Researcher: The target is an HTH marR-type domain-containing protein from Candidatus Kaiserbacteria: MCLIYQQDLENAKFYIGAPTLRSRVLDTARKISKILTYMTRNNVATSPPPTRAETLQNISNAWRGIKQHMHVRIGERVRAERITSLPQCMALGSICARTDMTIKKIAELLGITSPAATQLIQELASQDLVKKVPNPEDSRSLLLHPTAAGKRNLAKTDKIVTQEFEKILTSLTDDELAEYARLTKKIATTIYEK

The starting binder is a nanobody, numbered sequentially along its chain: QVQLQESGGGLVQSGGSLRLSCAASRNISIFAELGWYRQAPGNQRELVASILDNGKITYVDSVKGRFTISRDIAENTVYLQMNSLNPEDTAVYYCKGIRLSIFFPLAYWGKGTQVTVSS

Predicted structure:
């Protein structure tokens, strides 16, 4: 059985389904993100180069704003198109990717409580996006399998996510995008190698 | 969007060899995992072999030493070399790729290729 996601899932903060933060926080984050992007891109200040600590803070501030923006934009589009929510898609995608999925594993993978995972799966099942089937290796648990409708729903959400991700990256030149890809892969590899 | 297409299946005598190919419509470096699965009649689809982005390979016990998974990034292709075939290897073989979206994994499957091993 493949365990390729464990380190990525240990970094579930990167996948954060936004907490229910208010639109005022989003508006402020959007303004701050715009200013930070402009200053970084245009090299406006003549002050000394930032320290490592200052650079890390700048990255953290920008990352928080980007993450918030993505969750809000995707949530708006998902609701407008009446397809599954992001938490439902996170569960559904995990179910599609593995053959041994259970509610307990969903709770672990998503970093949520067992009752929350049970409710999430119940919602998916009521929409005929997931089926619960007997587990031949453990009669006390149920395996989770996607339906054809579930796979189609997930594909629609992936299209939205991909489009919004591409939109936020249009501010990068091709050279900057290639460097961003190199740097993010370097970071991911370091985490993976413990 | 992303399509996986298997080839190389067919009828082979017991003890024989086959090489399966899985061509991707896009650069296979987008996949965090590539793998081969098989499904015999009346059975559930099972993992045969997988290869991770970092090169780590996994085989199911029943094929270790006989089957070899490999990839050629320049050709956008994943291979399964199957040696010392026996009738129990008869199945439809599927290629699978897993891409990581920002919020969730996505699984892509080929349409499958039949492998039949005669006694």
């Amino acid at each position: 059985m493949c365990l390729i996601y464990q380190q990525d899932l240990e970094n579930a903060k990167f996948y954060i389904g936004a907490p229910t933060l208010r639109s005022r926080v989003l508006d402020t984050a959007r303004k701050i993100s715009k200013i930070l992007t402009y200053m970084t891109r245009n090299n406006v200040a003549t002050s000394p180069p930032p320290t490592r600590a200052e650079t890390l803070q700048n990255i953290s501030n920008a990352w928080r704003g980007i993450k918030q923006h993505m969750h809000v934009r995707i949530g708006e589009r998902v609701r407008a198109e009446r397809i599954t929510s992001l938490p439902q898609c996170m569960a559904l995608g995990s179910i599609c990717a593995r053959t041994d999925m259970t509610i307990k594993k969903i709770a672990e993978l998503l970093g949520i409580t067992s009752p929350a995972a049970t409710q999430l799966i119940q919602e998916l099942a009521s929409q005929d996006l997931v089926k619960k089937v007997p587990n031949p290796e453990d009669s006390r648990s149920l395996l989770l399998h996607p339906t054809a409708a579930g796979k189609r729903n997930l594909a629609k959400t992936d299209k939205i996510v991909t489009q919004e991700f591409e939109k936020i990256l249009t501010s990068l030149t091709d050279d900057e995008l290639a460097e961003y890809a190199r740097l993010t892969k370097k970071i991911a590899t370091t985490i993976y190698e413990k | 969007q992303v399509q996986l297409q298997e080839s190389g299946g067919g009828l082979v005598q017991s003890g024989g060899s086959l090489r399966l190919s899985c061509a991707a419509s896009r650069n296979i470096s987008i996949f965090a995992e590539l793998g081969w699965y098989r499904q015999a009649p009346g059975n559930q689809r099972e993992l045969v072999a997988s290869i991770l982005d970092n090169g780590k390979i996994t085989y199911v016990d029943s094929v270790k030493g006989r089957f070899t998974i490999s990839r050629d990034i320049a050709e956008n292709t994943v291979y399964l070399q199957m040696n010392s075939l026996n009738p129990e290897d008869t199945a439809v073989y599927y290629c699978k790729g897993i891409r990581l979206s920002i919020f969730f994994p996505l699984a892509y499957w080929g349409k499958g290729t039949q492998v039949t091993v005669s006694s």

Modeller: All structures and outcomes here are computed predictions, with no binding measurements behind them.

Researcher: How is the favourability of binding affected by changing the binder's L to E at position 100, P to N at 105 and L to F at 106?

Modeller: It is predicted to fall sharply, with no reliable pose. All three sit in CDR3. Binder P105 originally rests on target G93, S94 and A97, and binder L106 on target L154 and D158, while position 100 has no steady contact. Disturbing either packed residue could explain the loss.

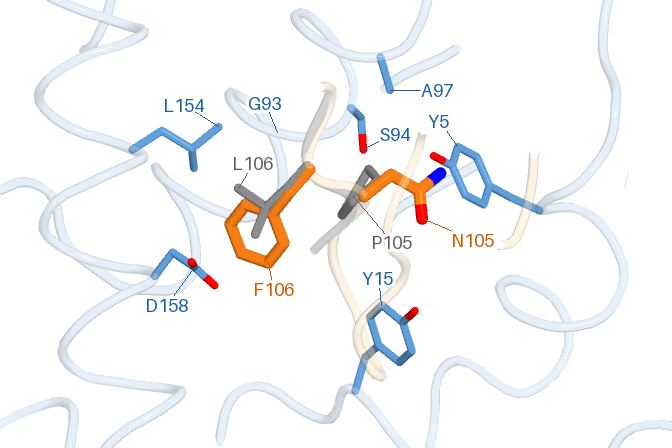
P to N at 105 and L to F at 106, overlaid on the starting pose, with old side chains gray, new ones orange and target residues, including G93 and L154, blue. Throughout, dashed lines are the polar contacts of just the one model drawn; only those that persist from model to model count as bonds in the text.

Researcher: Is binding worse or better with N to G at position 54, I to S at 98 and F to P at 104?

Modeller: Far worse in the prediction, which cannot place the binder confidently. Binder N54, in CDR2, has no steady contact, and its I98 only grazes target A97. The binder's F104 ring, however, packs against target C89, L154, T157 and D158. Proline removes that ring and constrains CDR3, making it the likeliest cause.

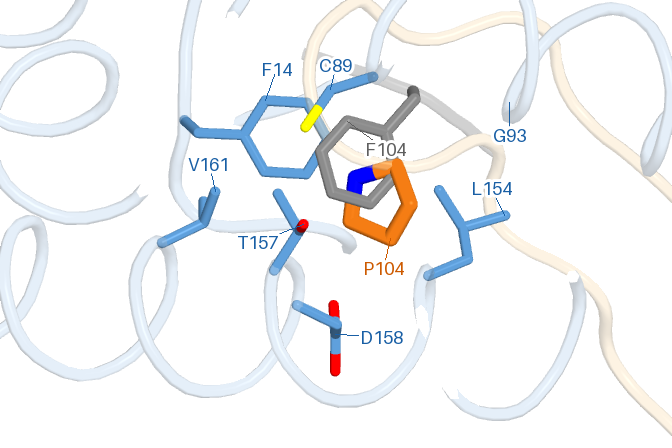
F to P at 104, near target C89, L154, T157 and D158.

Researcher: Do F to L at position 31, T to N at 58 and I to L at 102 make association less stable?

Modeller: No, predicted association becomes more stable, and this becomes the parent, the design carried forward. Positions 31 in CDR1 and 58 in CDR2 make no lasting contact either way. At 102, in CDR3, leucine meets target V161 and F165, as isoleucine does, so the contacts don't explain the gain.

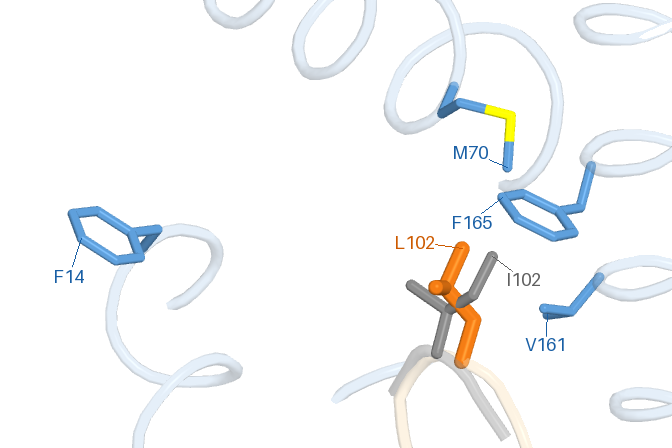
I to L at 102, near target V161 and F165.

Researcher: Say we introduce D to G at position 53 and K to R at 96. Gain, loss or no real change?

Modeller: No real change in predicted binding, so the parent stays. The pose shifts, but at the base of CDR3 arginine, another positively charged donor, keeps lysine's hydrogen bond to the backbone of target A97. Position 53, in CDR2, has no steady partner in either design.

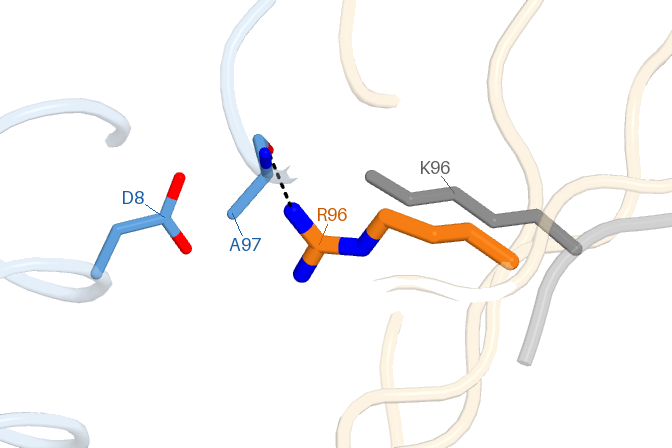
K to R at 96, near target D8 and A97.

Researcher: What does F to N at position 103 do to the favourability of binding?

Modeller: It drops steeply in the prediction, and no dependable pose emerges. Binder F103, in CDR3, lies against target I74, L86 and V161. This parent apparently relies on the ring to cover that hydrophobic patch, which small, polar asparagine is poorly suited to do.

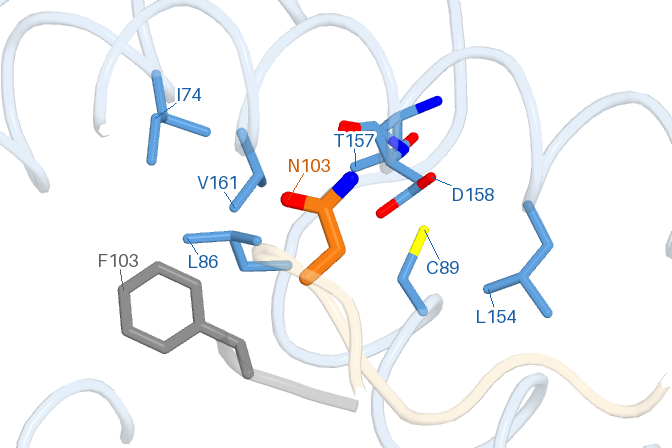
F to N at 103, overlaid on the parent's pose near target I74, L86 and V161.

Researcher: Is binding better or worse with L to I at position 102, F to T at 103 and F to W at 104?

Modeller: Much worse, as modelled, with the pose uncertain. Binder L102 and F103 cover the hydrophobic surface around target V161, while the ring at 104 meets target C89, M90, L154, T157 and D158. Threonine may cover too little and tryptophan may crowd its site, but this trial cannot separate the three replacements.

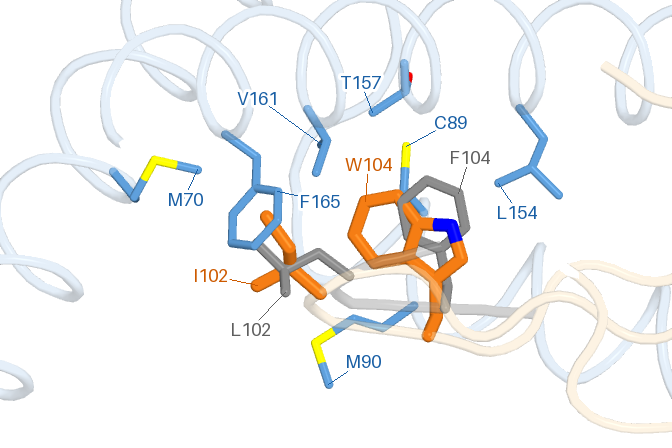
F to W at 104 and L to I at 102, near target C89, L154, V161 and F165.

Researcher: Does combining D to G at position 53, K to R at 96 and F to N at 103 destabilise association?

Modeller: Yes, predicted association is far less stable and has no reliable geometry. The first two replacements are about neutral as a pair, whereas the third is damaging alone in this parent. That points to lost packing against target I74, L86 and V161.

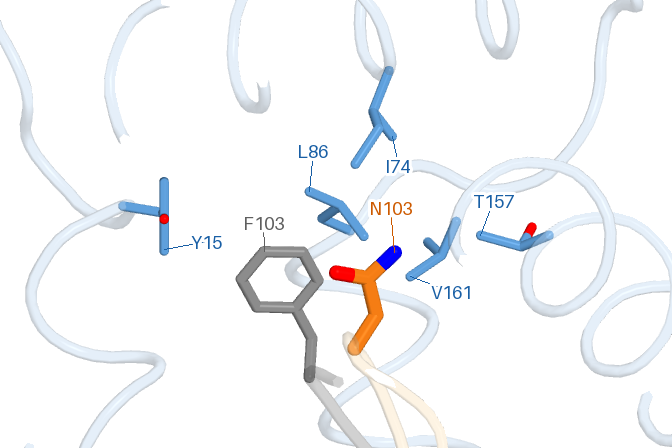
F to N at 103, overlaid on the parent's pose beside target I74, L86, T157 and V161.

Researcher: Suppose we make I to W at position 98, L to I at 102 and A to V at 107. Gain, loss or neither?

Modeller: A large predicted loss, without a trustworthy pose. In CDR3, binder A107 sits against target C96 and A97, and binder I98 brushes the latter. Larger side chains may not fit there, though altered packing of position 102 against target V161 and F165 could also contribute.

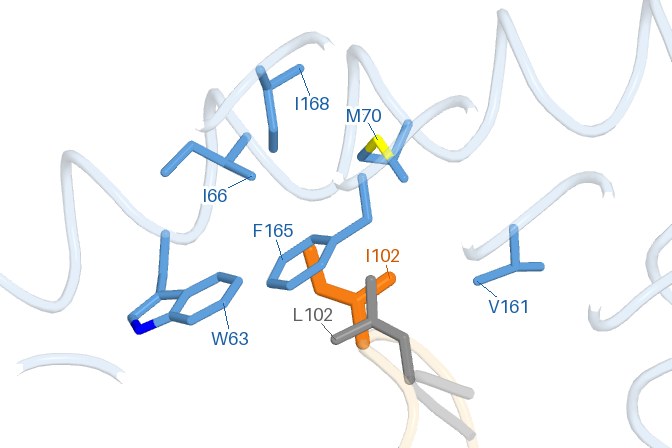
L to I at 102, near target M70, V161 and F165.

Researcher: How does K to Y at position 96 affect the favourability of binding?

Modeller: It is predicted to go down. The lysine's hydrogen bond to the backbone of target A97 disappears, tyrosine finds no steady partner, and the pose shifts. Since arginine keeps that bond, a long, flexible, positive donor seems to suit this spot.

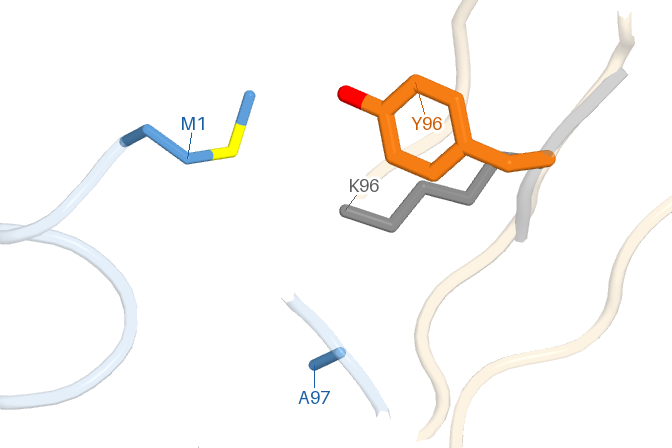
K to Y at 96, near target M1 and A97.

Researcher: Is binding worse or better with S to T at position 101, L to K at 102 and F to L at 104?

Modeller: Far worse, by prediction, with no convincing placement. In the parent's CDR3, S101 hydrogen-bonds to target D158, and the leucine beside it rests on target V161 and F165. Lysine would bring a charge to that nonpolar surface, while leucine at 104 may underfill the ring's site between target C89 and L154. Threonine's extra methyl could also disturb the hydrogen bond.

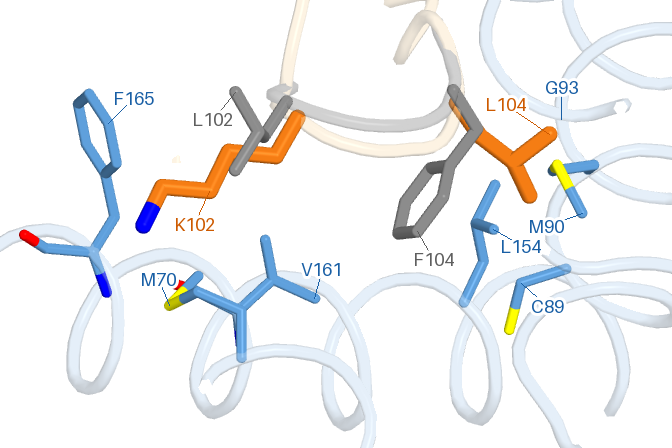
F to L at 104 and L to K at 102, overlaid on the parent's pose near target C89, L154, V161 and F165.

Researcher: Do L to Y at position 52, D to G at 53 and L to F at 100 make association less stable?

Modeller: No, it is modelled as more stable, and all three enter the parent. Neither the two CDR2 positions nor position 100 contacts the target consistently, before or after, so the contacts leave this gain unexplained.

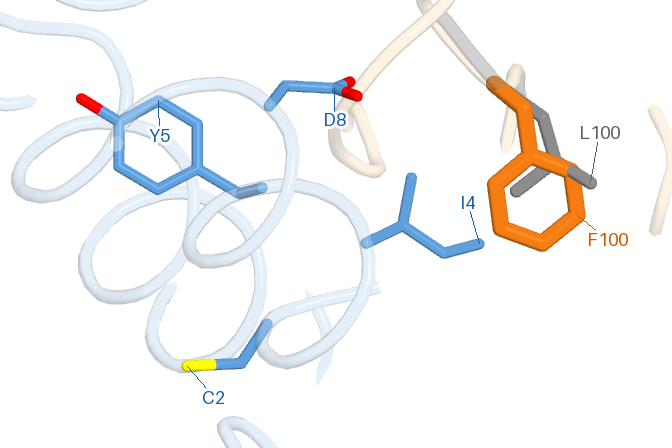
L to F at 100, with target C2, I4, Y5 and D8.

Researcher: Say we engineer in R to K at position 99, F to Y at 103 and L to N at 106. Gain, loss or no real change?

Modeller: A heavy loss in computed binding. Binder R99, in CDR3, forms a salt bridge with target D158 that lysine fails to keep, despite its matching charge. Asparagine at 106 hydrogen-bonds to that aspartate but gives up leucine's contact with target L154. The binder's framework R45 also loses hold of target T99. Tyrosine at 103 still meets target L86 and V161 and adds I74, so the other two replacements look more suspect.

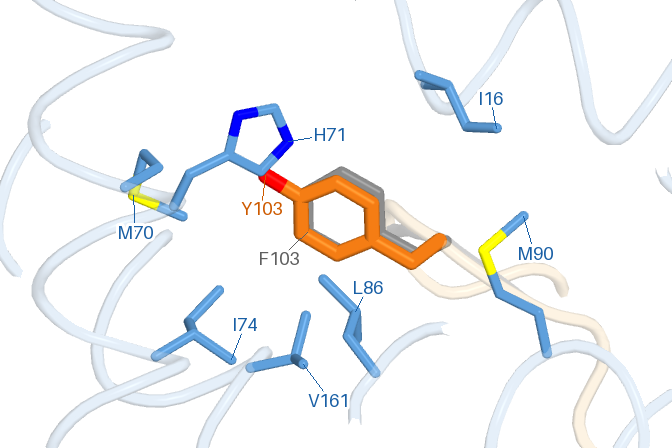
F to Y at 103, near target I74, L86 and V161.

Researcher: How do R to Y at position 99, F to N at 104 and L to I at 106 affect the favourability of binding?

Modeller: It is expected to fall a long way, and the pose becomes unreliable. Tyrosine lacks the charge for the salt bridge to target D158, and asparagine offers little to replace the ring against target C89, M90 and L154. Either could account for the loss. Isoleucine at 106 stays hydrophobic, though its different branching may matter too.

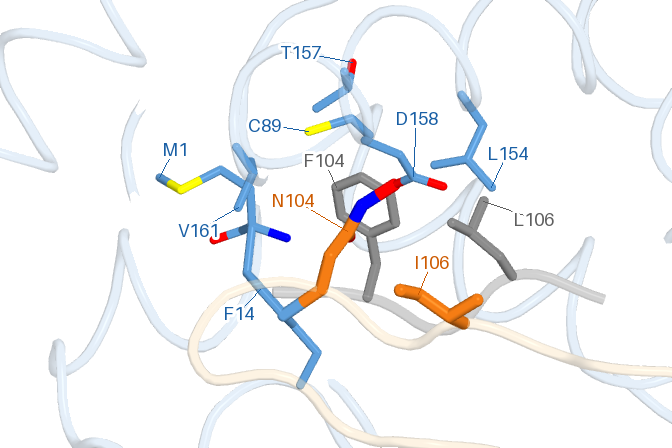
F to N at 104 and L to I at 106, near target C89, L154, T157 and D158.

Researcher: Is binding better or worse with S to L at position 101, L to W at 102 and P to L at 105?

Modeller: Much worse in the prediction, which settles on no clear pose. Position 101 loses the hydroxyl that bonds to target D158, and tryptophan adds considerable bulk beside target V161 and F165. Replacing the proline that lies on target G93 and A97 may also loosen the loop. Any of these could be responsible.

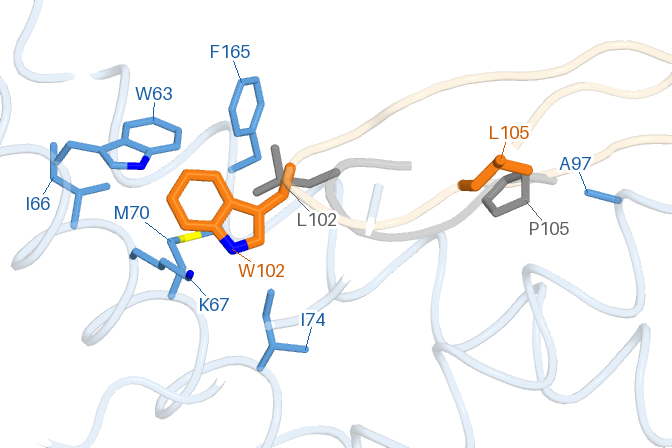
L to W at 102 and P to L at 105, with target M70, I74, A97 and F165.

Researcher: Does N to Y at position 54 make association less stable?

Modeller: No, predicted stability rises, and the tyrosine joins the parent. Where asparagine has no lasting partner, the ring lies against target K185, A188 and Y192. Binder K56 also comes to rest on target Y192, and binder S101 on target D158, while binder I98 leaves target A97. A broad aromatic side chain seems to give CDR2 its own foothold on this helix.

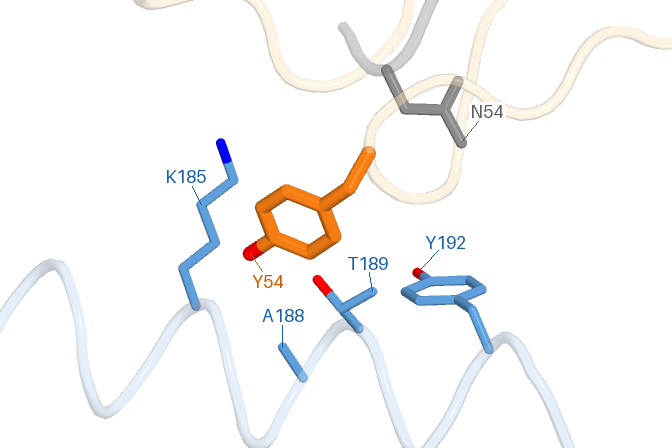
N to Y at 54, near target K185, A188, T189 and Y192.

Researcher: Suppose we make F to N at position 103 and L to M at 106. Gain, loss or neither?

Modeller: A predicted gain, and both are carried forward. The ring's packing against target H71, I74, L86 and V161 gives way to a light touch on L86 and M90. Methionine keeps leucine's partners, target L154 and D158. Binder L102 moves from target F165 to L86, and binder F104 picks up target L86 and V161, although positions 101 and 105 each lose some packing.

The same asparagine is very damaging in an earlier parent, so context matters. Its neighbours may now cover the vacated patch, but whether methionine or the intervening replacements allow that is unresolved.

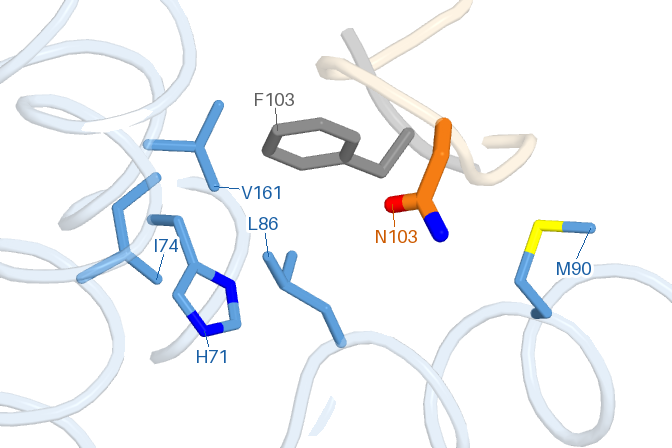
F to N at 103, near target H71, I74, L86, M90 and V161.

Researcher: How is the favourability of binding affected by Y to R at position 54, F to Y at 104 and P to Q at 105?

Modeller: It falls sharply, as computed, leaving the binder's placement uncertain. Position 54 loses the ring that lies along target K185, A188, T189 and Y192, and arginine could be repelled by that lysine. Tyrosine at 104 adds a hydroxyl in a largely nonpolar site, and glutamine replaces the compact proline against target G93. Their separate effects are unknown.

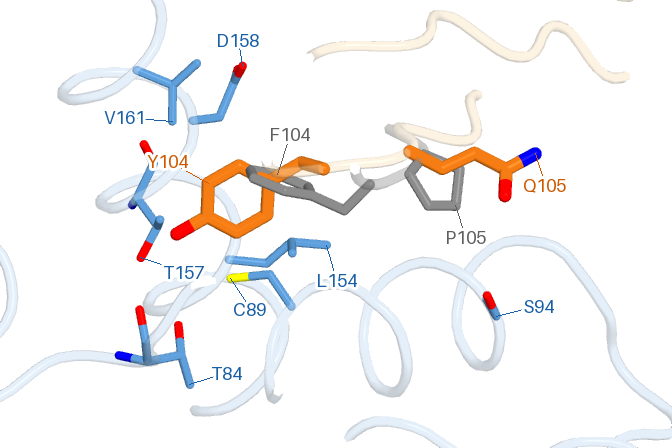
F to Y at 104 and P to Q at 105, overlaid on the parent's pose near target C89, S94, L154 and V161.

Researcher: Is binding worse or better with G to D at position 53 and L to I at 102?

Modeller: Worse, as modelled, so the parent stays. Both replacements restore starting residues. Glycine at 53 brushes target Y192, whereas aspartate grazes target K185, and isoleucine at 102 trades target L86 for V161 and F165. Binder S101 regains packing against target D158, but binder K56 loses both its hydrogen bond and its packing with target Y192. A loosened CDR2 contact is one plausible cause.

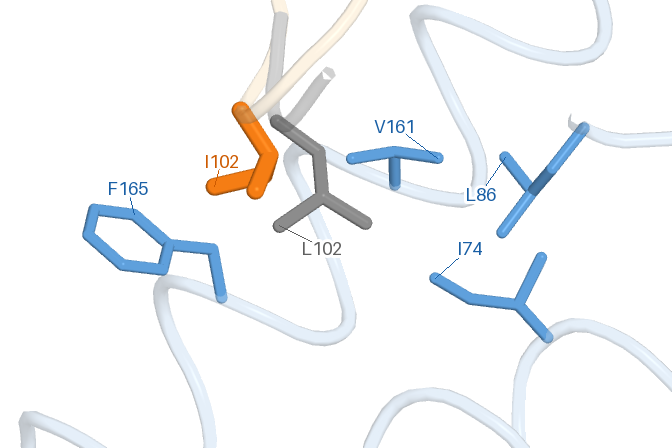
L to I at 102, near target I74, L86, V161 and F165.

Researcher: Which design is best overall?

Modeller: The parent that takes in F to N at 103 and L to M at 106: QVQLQESGGGLVQSGGSLRLSCAASRNISILAELGWYRQAPGNQRELVASIYGYGKINYVDSVKGRFTISRDIAENTVYLQMNSLNPEDTAVYYCKGIRFSLNFPMAYWGKGTQVTVSS

It also carries L31, Y52, G53, Y54, N58, F100 and L102. Its predicted binding is far better than the starting design's, with moderate confidence in the interface.

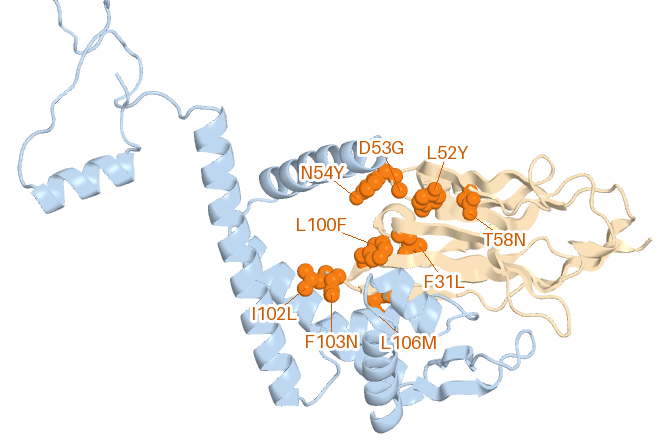
The whole final complex, with the target pale blue, the binder pale orange and side chains that differ from the start as orange spheres.

Researcher: What does this target want from a binder?

Modeller: The predictions favour a hydrophobic CDR3 centred on F104, which lies among target L86, C89, L154, T157, D158 and V161. Around it they favour leucine at 102, proline at 105 against target G93, and leucine or methionine at 106 against target L154. Polar contacts border that core: binder R99 and S101 engage target D158, and lysine or arginine at 96 bonds to the backbone of target A97. In CDR2, tyrosine at 54 adds a second patch from target K185 to Y192, supported by binder K56. The framework's Q44, R45 and W109 meet target N135, T99 and C96, respectively.

The predictions disfavour tyrosine at 96 and every variant that replaces binder R99, S101, F104 or P105, puts lysine or tryptophan at 102, or enlarges 98 and 107. Only the first of those is tested alone. They also favour keeping a ring at 103 unless neighbouring side chains can cover target L86 and V161 in its place.